User: The target is a multidrug transporter from unclassified Candidatus Rokubacteria, possibly just one domain of it, and the binder is a nanobody.

Target: MASILLVLTSSPASANGERALALSESLADQGHILTLCCLQDGVLLGSDRGPRESRSSLDRLLGRGARWVVLSEDLAARGLTLSSRAFPVDHAGVVALLAGAHDRVIGAL

Starting design: QLQLVESGGGLVQAGGSMRLSCAASRNLGGIPVGWHRQAPGKQRELVAKIFSEIRDYADSVKGRFTISRDNTKNTVYLQMNSLKVEDTAVYYCAAFDLLTVRLYWGQGTQVTVSS

This is the structural model for those sequences.
């Protein structure tokens, strides 16, 4: 069991975004504690603009205790609203999270 | 470690106001904080959240509840106005320490709104 930060920058509809979610689910299946830090097009994760499959994947990850962090500026730039299940941050918050006590940081995906 | 202690709950008549406090054992700068509530027989739900200048509210409380922060007192507040019987719940504060990657919860404070 490890604490893993996944930095997601690709749309969940893209090949990179699909692979990132598959990796995330595999890591969760191994019992790791995940934090999903969504930046750029990664903030489309969970939105109605993304694939139904990616929303289902996110639901499973959150149900297993994954933490979901989104950069508020990138949501606003795309006209997206903040999900009730996500923690909003600014750029300083992203830096703090990157400096945090994780066993692994994987990204940008 | 981050310790959170809620206070300010109690009994209030519908239409009334109440302010909840979440006192932290250290500075909450750079830490996302949220107020949640759990009514009898229901799942815990987010009420409001705050990070830096960002504030967001559940639809059911918009225009009635205000989240705020006083960094000099290490305290986050929830001002609840125009209270309804449906607002009756145990209110919890939660903080996600981005550096330790730990989610901390307070013990909760009961709010009871009578008709």
């Amino acid at each position: 069991m490890a604490s893993i930060l996944l930095v997601l920058t690709s749309s969940p509809a893209s090949a990179n975004g699909e692979r990132a979610l598959a990796l995330s689910e595999s890591l969760a299946d191994q019992g790791h504690i995940l934090t999903l830090c969504c930046l750029q097009d990664g903030v489309l994760l969970g939105s109605d603009r993304g694939p139904r499959e990616s929303r289902s994947s996110l639901d499973r990850l959150l149900g297993r205790g994954a933490r979901w962090v989104v950069l508020s500026e990138d949501l606003a730039a795309r006209g997206l609203t903040l999900s009730s299940r996500a923690f909003p941050v600014d750029h300083a918050g992203v830096v703090a999270l990157l400096a945090g006590a994780h066993d692994r940081v994987i990204g940008a995906l | 470690q981050l310790q959170l202690v809620e206070s300010g709950g109690g009994l209030v008549q519908a239409g009334g106001s109440m302010r909840l406090s979440c006192a932290a054992s250290r500075n909450l700068g750079g830490i996302p904080v949220g107020w949640h509530r759990q009514a009898p027989g229901k799942q815990r739900e987010l009420v409001a959240k705050i990070f830096s200048e960002i504030r967001d509210y559940a639809d059911s409380v918009k225009g009635r509840f205000t989240i705020s922060r006083d960094n000099t007192k290490n305290t986050v507040y929830l001002q609840m106005n125009s209270l309804k019987v449906e607002d009756t719940a145990v209110y919890y504060c939660a903080a996600f320490d981005l550096l330790t990657v730990r989610l901390y919860w307070g013990q909760g404070t009961q709010v009871t709104v009578s008709s």

How does the starting design sit?

Advisor: All structures and outcomes here come from computation, not experiment. Residues are numbered sequentially along each chain, not by an antibody scheme.

The nanobody covers the target's F87–V89 strand, the loop before it and the helix after it. Binder residues P32 in CDR1 and F96 and L103 in CDR3 gather around target F87. In CDR2, K49 hydrogen-bonds to the target backbone at S83, S84 and A86, while F51 lies across target P88, V89, D90 and G93. In CDR3, L98 rests against the helix, and the backbones of L99 and V101 hydrogen-bond to target A101 and R67, respectively.

User: Each round mutates the best binder so far, the baseline. Can you tell me whether P32N with R102E improves or worsens binding?

Advisor: It greatly improves predicted binding, and both mutations enter the baseline. N32 keeps proline's contact with target F87 and adds a hydrogen bond to the backbone of target P88. Binder R102 only grazes target R67, and E102 has no lasting contact. The new bond is a plausible cause, but this round cannot separate the mutations.

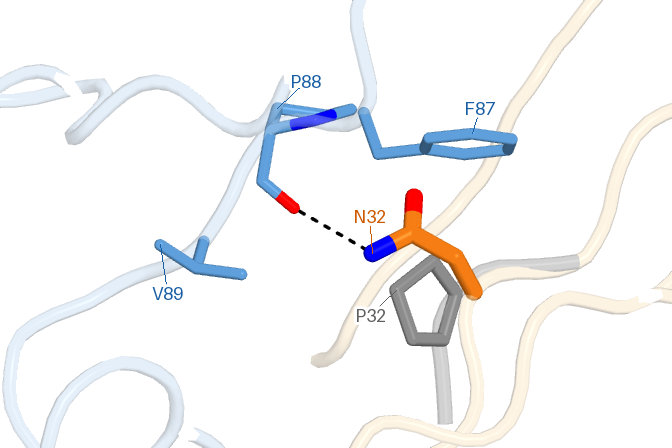
P32N is shown beside target F87, P88 and V89, with the old side chain gray, the new one orange and target residues blue. Throughout, dashed lines are the polar contacts of just the one model drawn; the text counts only contacts that most of the models share.

User: What is your best estimate of whether D56P strengthens, weakens or preserves binding?

Advisor: It weakens binding, by this estimate, so D56 stays. Either residue touches target L82, but with proline, binder K49 loses its contacts with target L82 and P88 and its bond to S83. Proline may reshape CDR2 enough to displace the lysine.

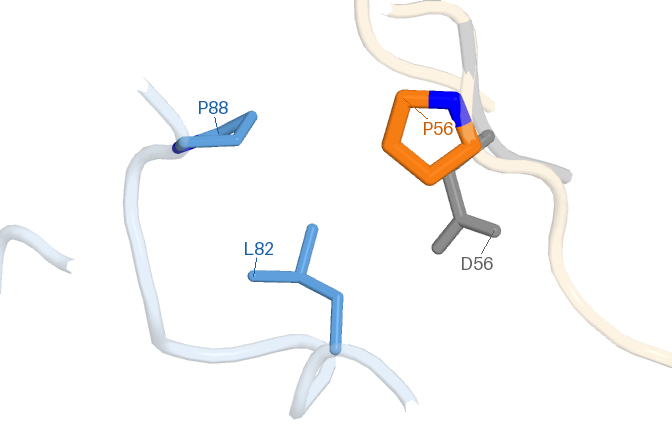
D56P is shown with target L82 and P88.

User: Does N32P compromise binding relative to the baseline?

Advisor: Yes, severely, in the prediction. The bond to target P88 disappears, although binder F96 regains a contact with target V69. Because E102 remains, this reversal isolates the value of N32, whose amide can donate a hydrogen bond where proline cannot.

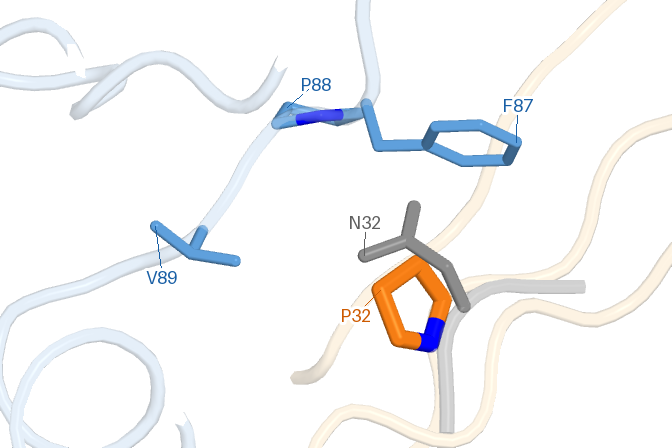
N32P is shown with target F87, P88 and V89.

User: Is F51P with S52N expected to increase affinity?

Advisor: No; a large decrease is expected. In the baseline, F51 covers target V89 and G93, and binder S52 hydrogen-bonds to target D90. The variant cannot be placed reliably, so its contacts are unknown. Losing the aromatic ring or constraining the CDR2 backbone could contribute.

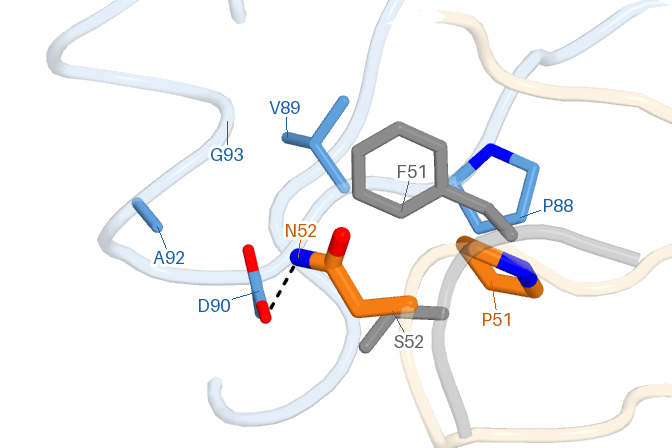
F51P and S52N are shown with target P88, V89, D90 and G93.

User: Does N32D with S52T improve or worsen binding?

Advisor: It worsens predicted binding sharply. The original residues hydrogen-bond to target P88 and D90, respectively, and the variant has no dependable binding position. Charged aspartate lacks asparagine's donor group, which may matter, but the effect of S52T is mixed in.

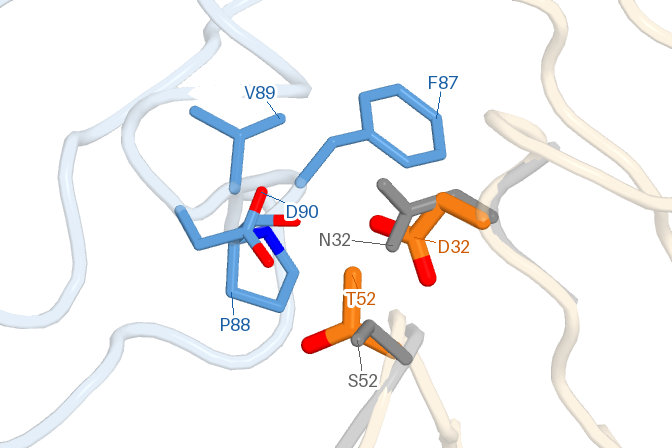
N32D and S52T are laid onto the baseline's pose beside target F87, P88, V89 and D90.

User: Would you estimate that F96I with L98N strengthens, weakens or preserves binding?

Advisor: It weakens it greatly, by this estimate. Binder F96 normally lies against target R67 and F87, and binder L98 against target V89, G93, A96 and L97. How the variant sits is uncertain. Shrinking one side chain and making the other polar probably suits this largely nonpolar surface poorly.

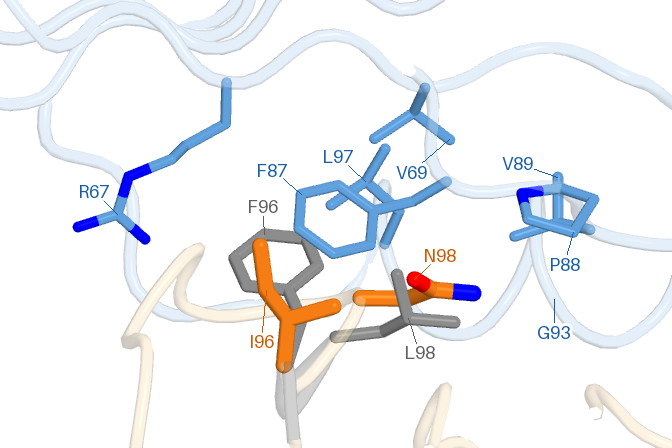
F96I and L98N are laid onto the baseline's pose near target R67, F87, V89 and L97.

User: Does G30N compromise binding?

Advisor: No, it is a predicted improvement, and N30 joins the baseline. Glycine at this CDR1 position makes no lasting contact, whereas asparagine reaches A96 on the target helix. The gain seems to come from extra packing, since no new hydrogen bond appears.

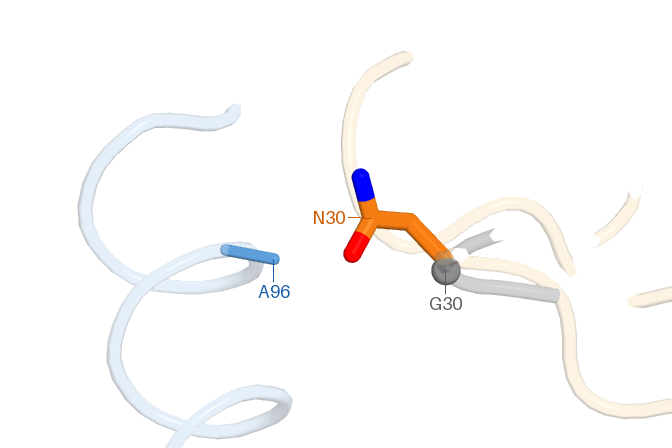
G30N is shown with target A96.

User: On this baseline, is N32P expected to increase affinity?

Advisor: No; a large drop is expected. Proline loses the bond to target P88 and only brushes the strand. Binder N30 also leaves target A96, and binder I54 leaves target D90, suggesting that N32 helps seat other parts of the interface.

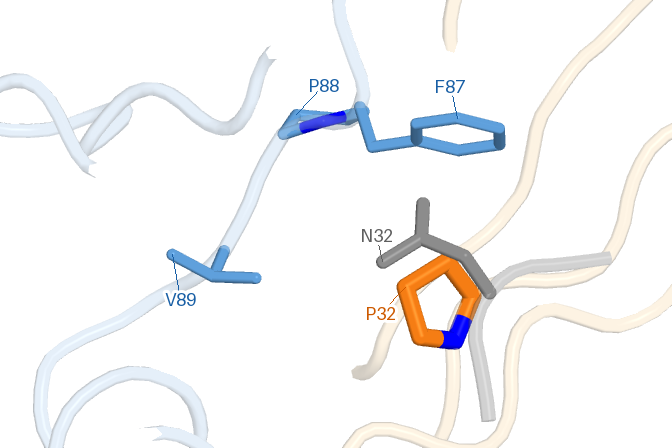
N32P is shown beside target F87, P88 and V89.

User: Can you tell me whether N32D alone improves or worsens binding?

Advisor: It makes predicted binding much worse, leaving no trustworthy placement. Aspartate is close to asparagine in shape, so the likely problem is chemical: it would offer the backbone carbonyl of target P88 a negative charge in place of a donor.

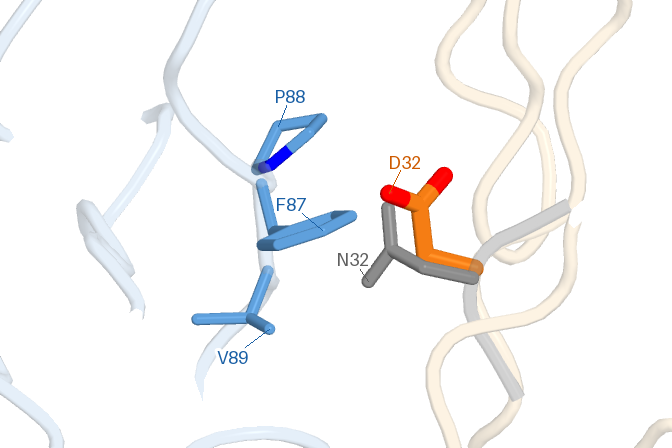
N32D is laid onto the baseline's pose beside target F87, P88 and V89.

User: What is your estimate for S52G: stronger, weaker or preserved binding?

Advisor: Roughly preserved, by this estimate, and the baseline keeps S52. Glycine gives up the hydrogen bond to target D90 at little apparent cost, perhaps because water readily replaces serine as a partner for that carboxylate.

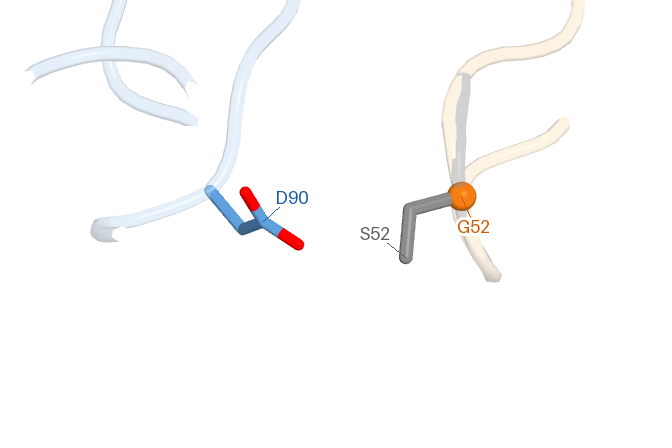
S52G is shown with target D90.

User: Does N32P with L103F compromise binding?

Advisor: Yes, the predicted loss is large. Both original residues touch target F87, and the variant's arrangement is unresolved. N32P is damaging by itself, so this says little about phenylalanine at binder position 103.

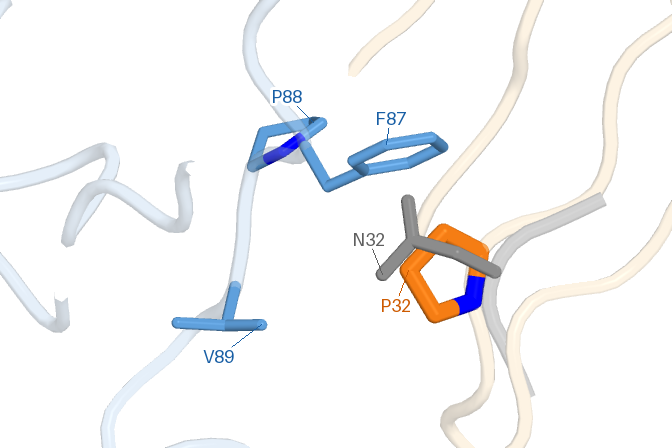
N32P is shown near target F87, P88 and V89.

User: Is F51E with L103Y expected to raise affinity?

Advisor: No; a steep fall is expected. In this baseline, F51 lies on target V89, D90 and G93, and binder L103 on target F87. No reliable complex emerges for the variant. Glutamate could be repelled by target D90, but the bulkier tyrosine may also contribute.

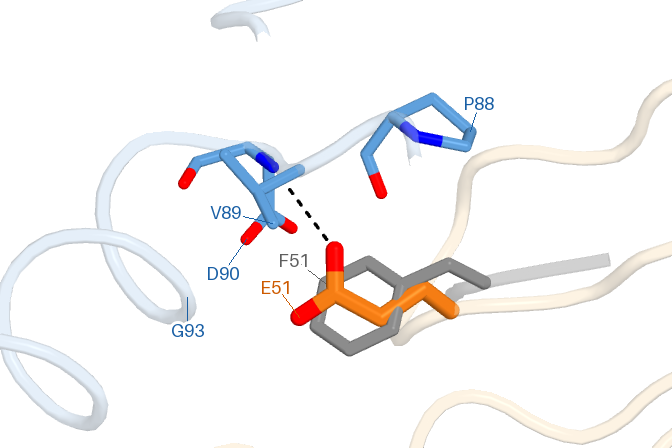
F51E is shown with target P88, V89, D90 and G93.

User: Does L98I improve or worsen binding?

Advisor: It worsens it in the prediction. Isoleucine still meets target V89, G93 and A96 but misses L97. Binder N30 loses target A96, binder V101 trades target H102 for T35, and binder F96 picks up target V69. Branching closer to the backbone seems to fit the helix less well and to shift nearby residues.

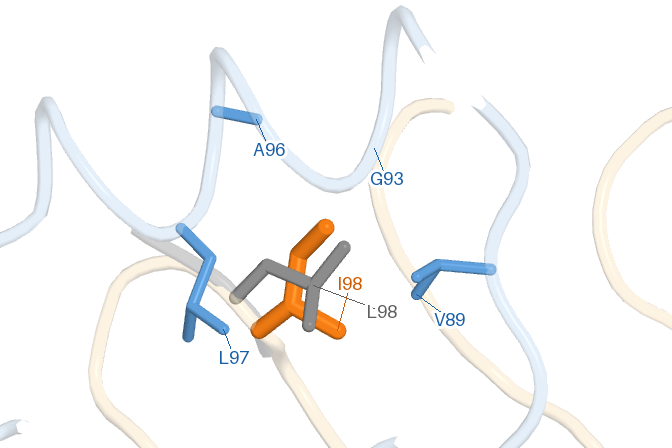
L98I is shown with target V89, G93, A96 and L97.

User: Would you estimate that N32P with L103D strengthens, weakens or preserves binding?

Advisor: It weakens it greatly, by this estimate. P32 loses the bond to target P88 and only skims F87. Binder position 103 exchanges packing against target F87 for a salt bridge with R67. That charge pair does not rescue the proline variant, and its own value is unknown.

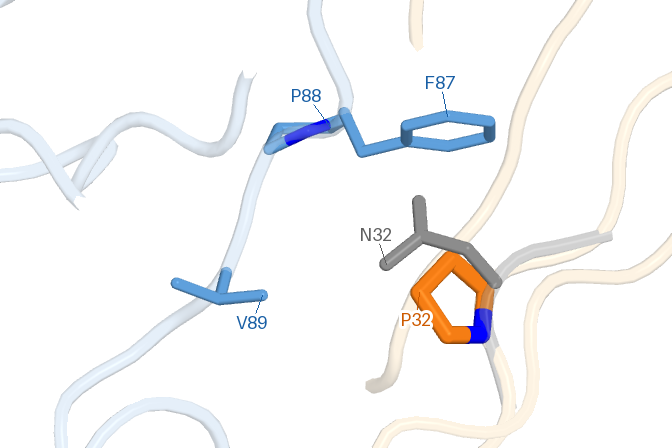
N32P is shown alongside target F87, P88 and V89.

User: Does V101Q compromise binding relative to the baseline?

Advisor: No, it is predicted to roughly match it, and V101 stays. Glutamine touches target T35, L97 and H102 and hydrogen-bonds to H102. However, the backbone bond to target R67 goes, and binder L98 loses target A96 and L97. The gains and losses appear to cancel.

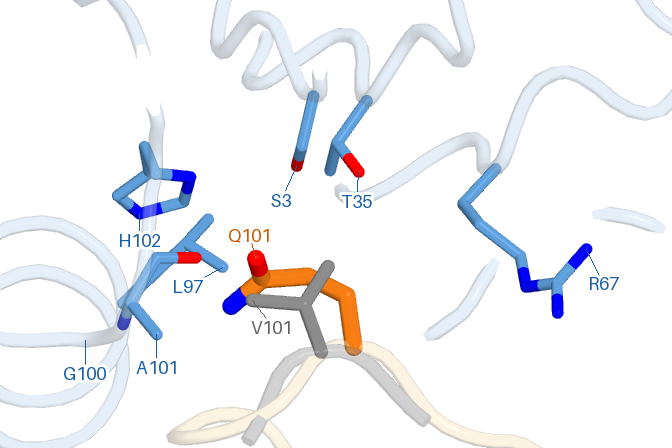
V101Q is shown with target T35, R67, L97 and H102.

User: Is N32Y expected to increase affinity?

Advisor: No; a large decrease is expected. Tyrosine rests against target F87 and P88 without making the backbone hydrogen bond. Binder K49 also loses its bond to target S83, and binder L98 its contact with target A96. Added bulk appears to be no substitute for a short, well-placed donor.

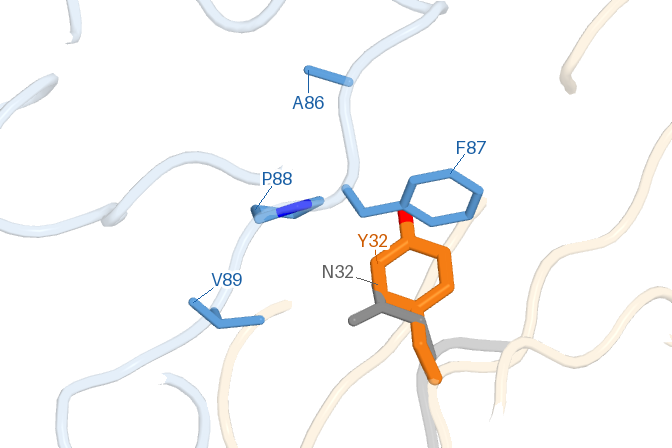
N32Y is shown with target A86, F87, P88 and V89.

User: Can you tell me whether K49F with L98Y improves or worsens binding?

Advisor: It worsens predicted binding greatly. F49 still touches target L82 and P88 but cannot make lysine's bonds to the loop backbone. Binder Y98 leaves target G93 and A96, reaches V69 and F87, and hydrogen-bonds to the P88 backbone. Meanwhile, binder N32 loses target F87, and binder I54 loses target S72 and P88. The missing loop bonds and crowding by tyrosine are both plausible causes.

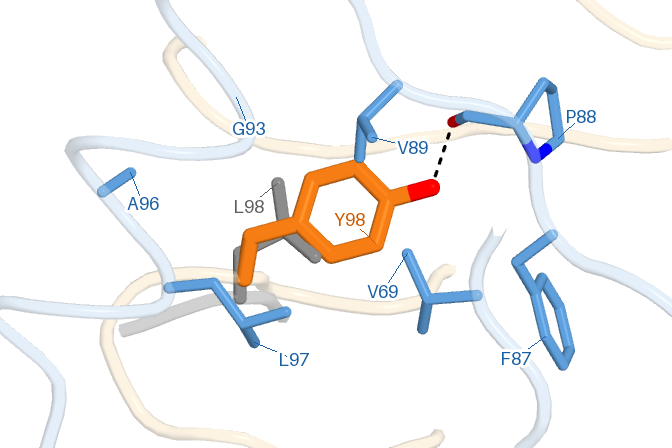
L98Y is shown with target V69, F87, P88, V89 and L97.

User: Which design comes out best overall?

Advisor: The one carrying G30N, P32N and R102E. It is predicted to bind far better than the start, and its interface is modelled with confidence.

Final design: QLQLVESGGGLVQAGGSMRLSCAASRNLGNINVGWHRQAPGKQRELVAKIFSEIRDYADSVKGRFTISRDNTKNTVYLQMNSLKVEDTAVYYCAAFDLLTVELYWGQGTQVTVSS

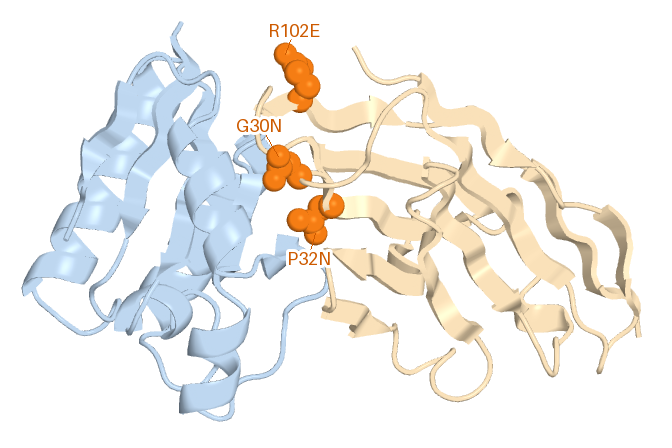
The final complex is shown with the target pale blue, the binder pale orange and the side chains that differ from the start as orange spheres.

User: What does this target want from a binder?

Advisor: The predictions favor hydrogen bonds to the target's backbone, surrounded by closely fitted nonpolar side chains. The clearest preference is asparagine at binder position 32, bonding to target P88. Proline, aspartate and tyrosine all fare far worse there. Against the target helix, leucine is favored over isoleucine at binder position 98, and asparagine over glycine at 30.

The predictions also support keeping binder K49 as a donor to the target's S83–A86 loop, binder F51 as an aromatic cover for target V89 and G93, and binder F96 and L103 as nonpolar partners for target F87. That evidence is weaker, because these positions change only alongside others. Binder positions 52 and 101 tolerate glycine and glutamine, respectively, and the separate effect of R102E is unknown.

The changes to avoid are proline at binder position 56, any loss of the amide at 32 and, more tentatively, charged, polar or oversized replacements in the nonpolar patch. A new contact is no assurance of better predicted binding when it displaces existing ones.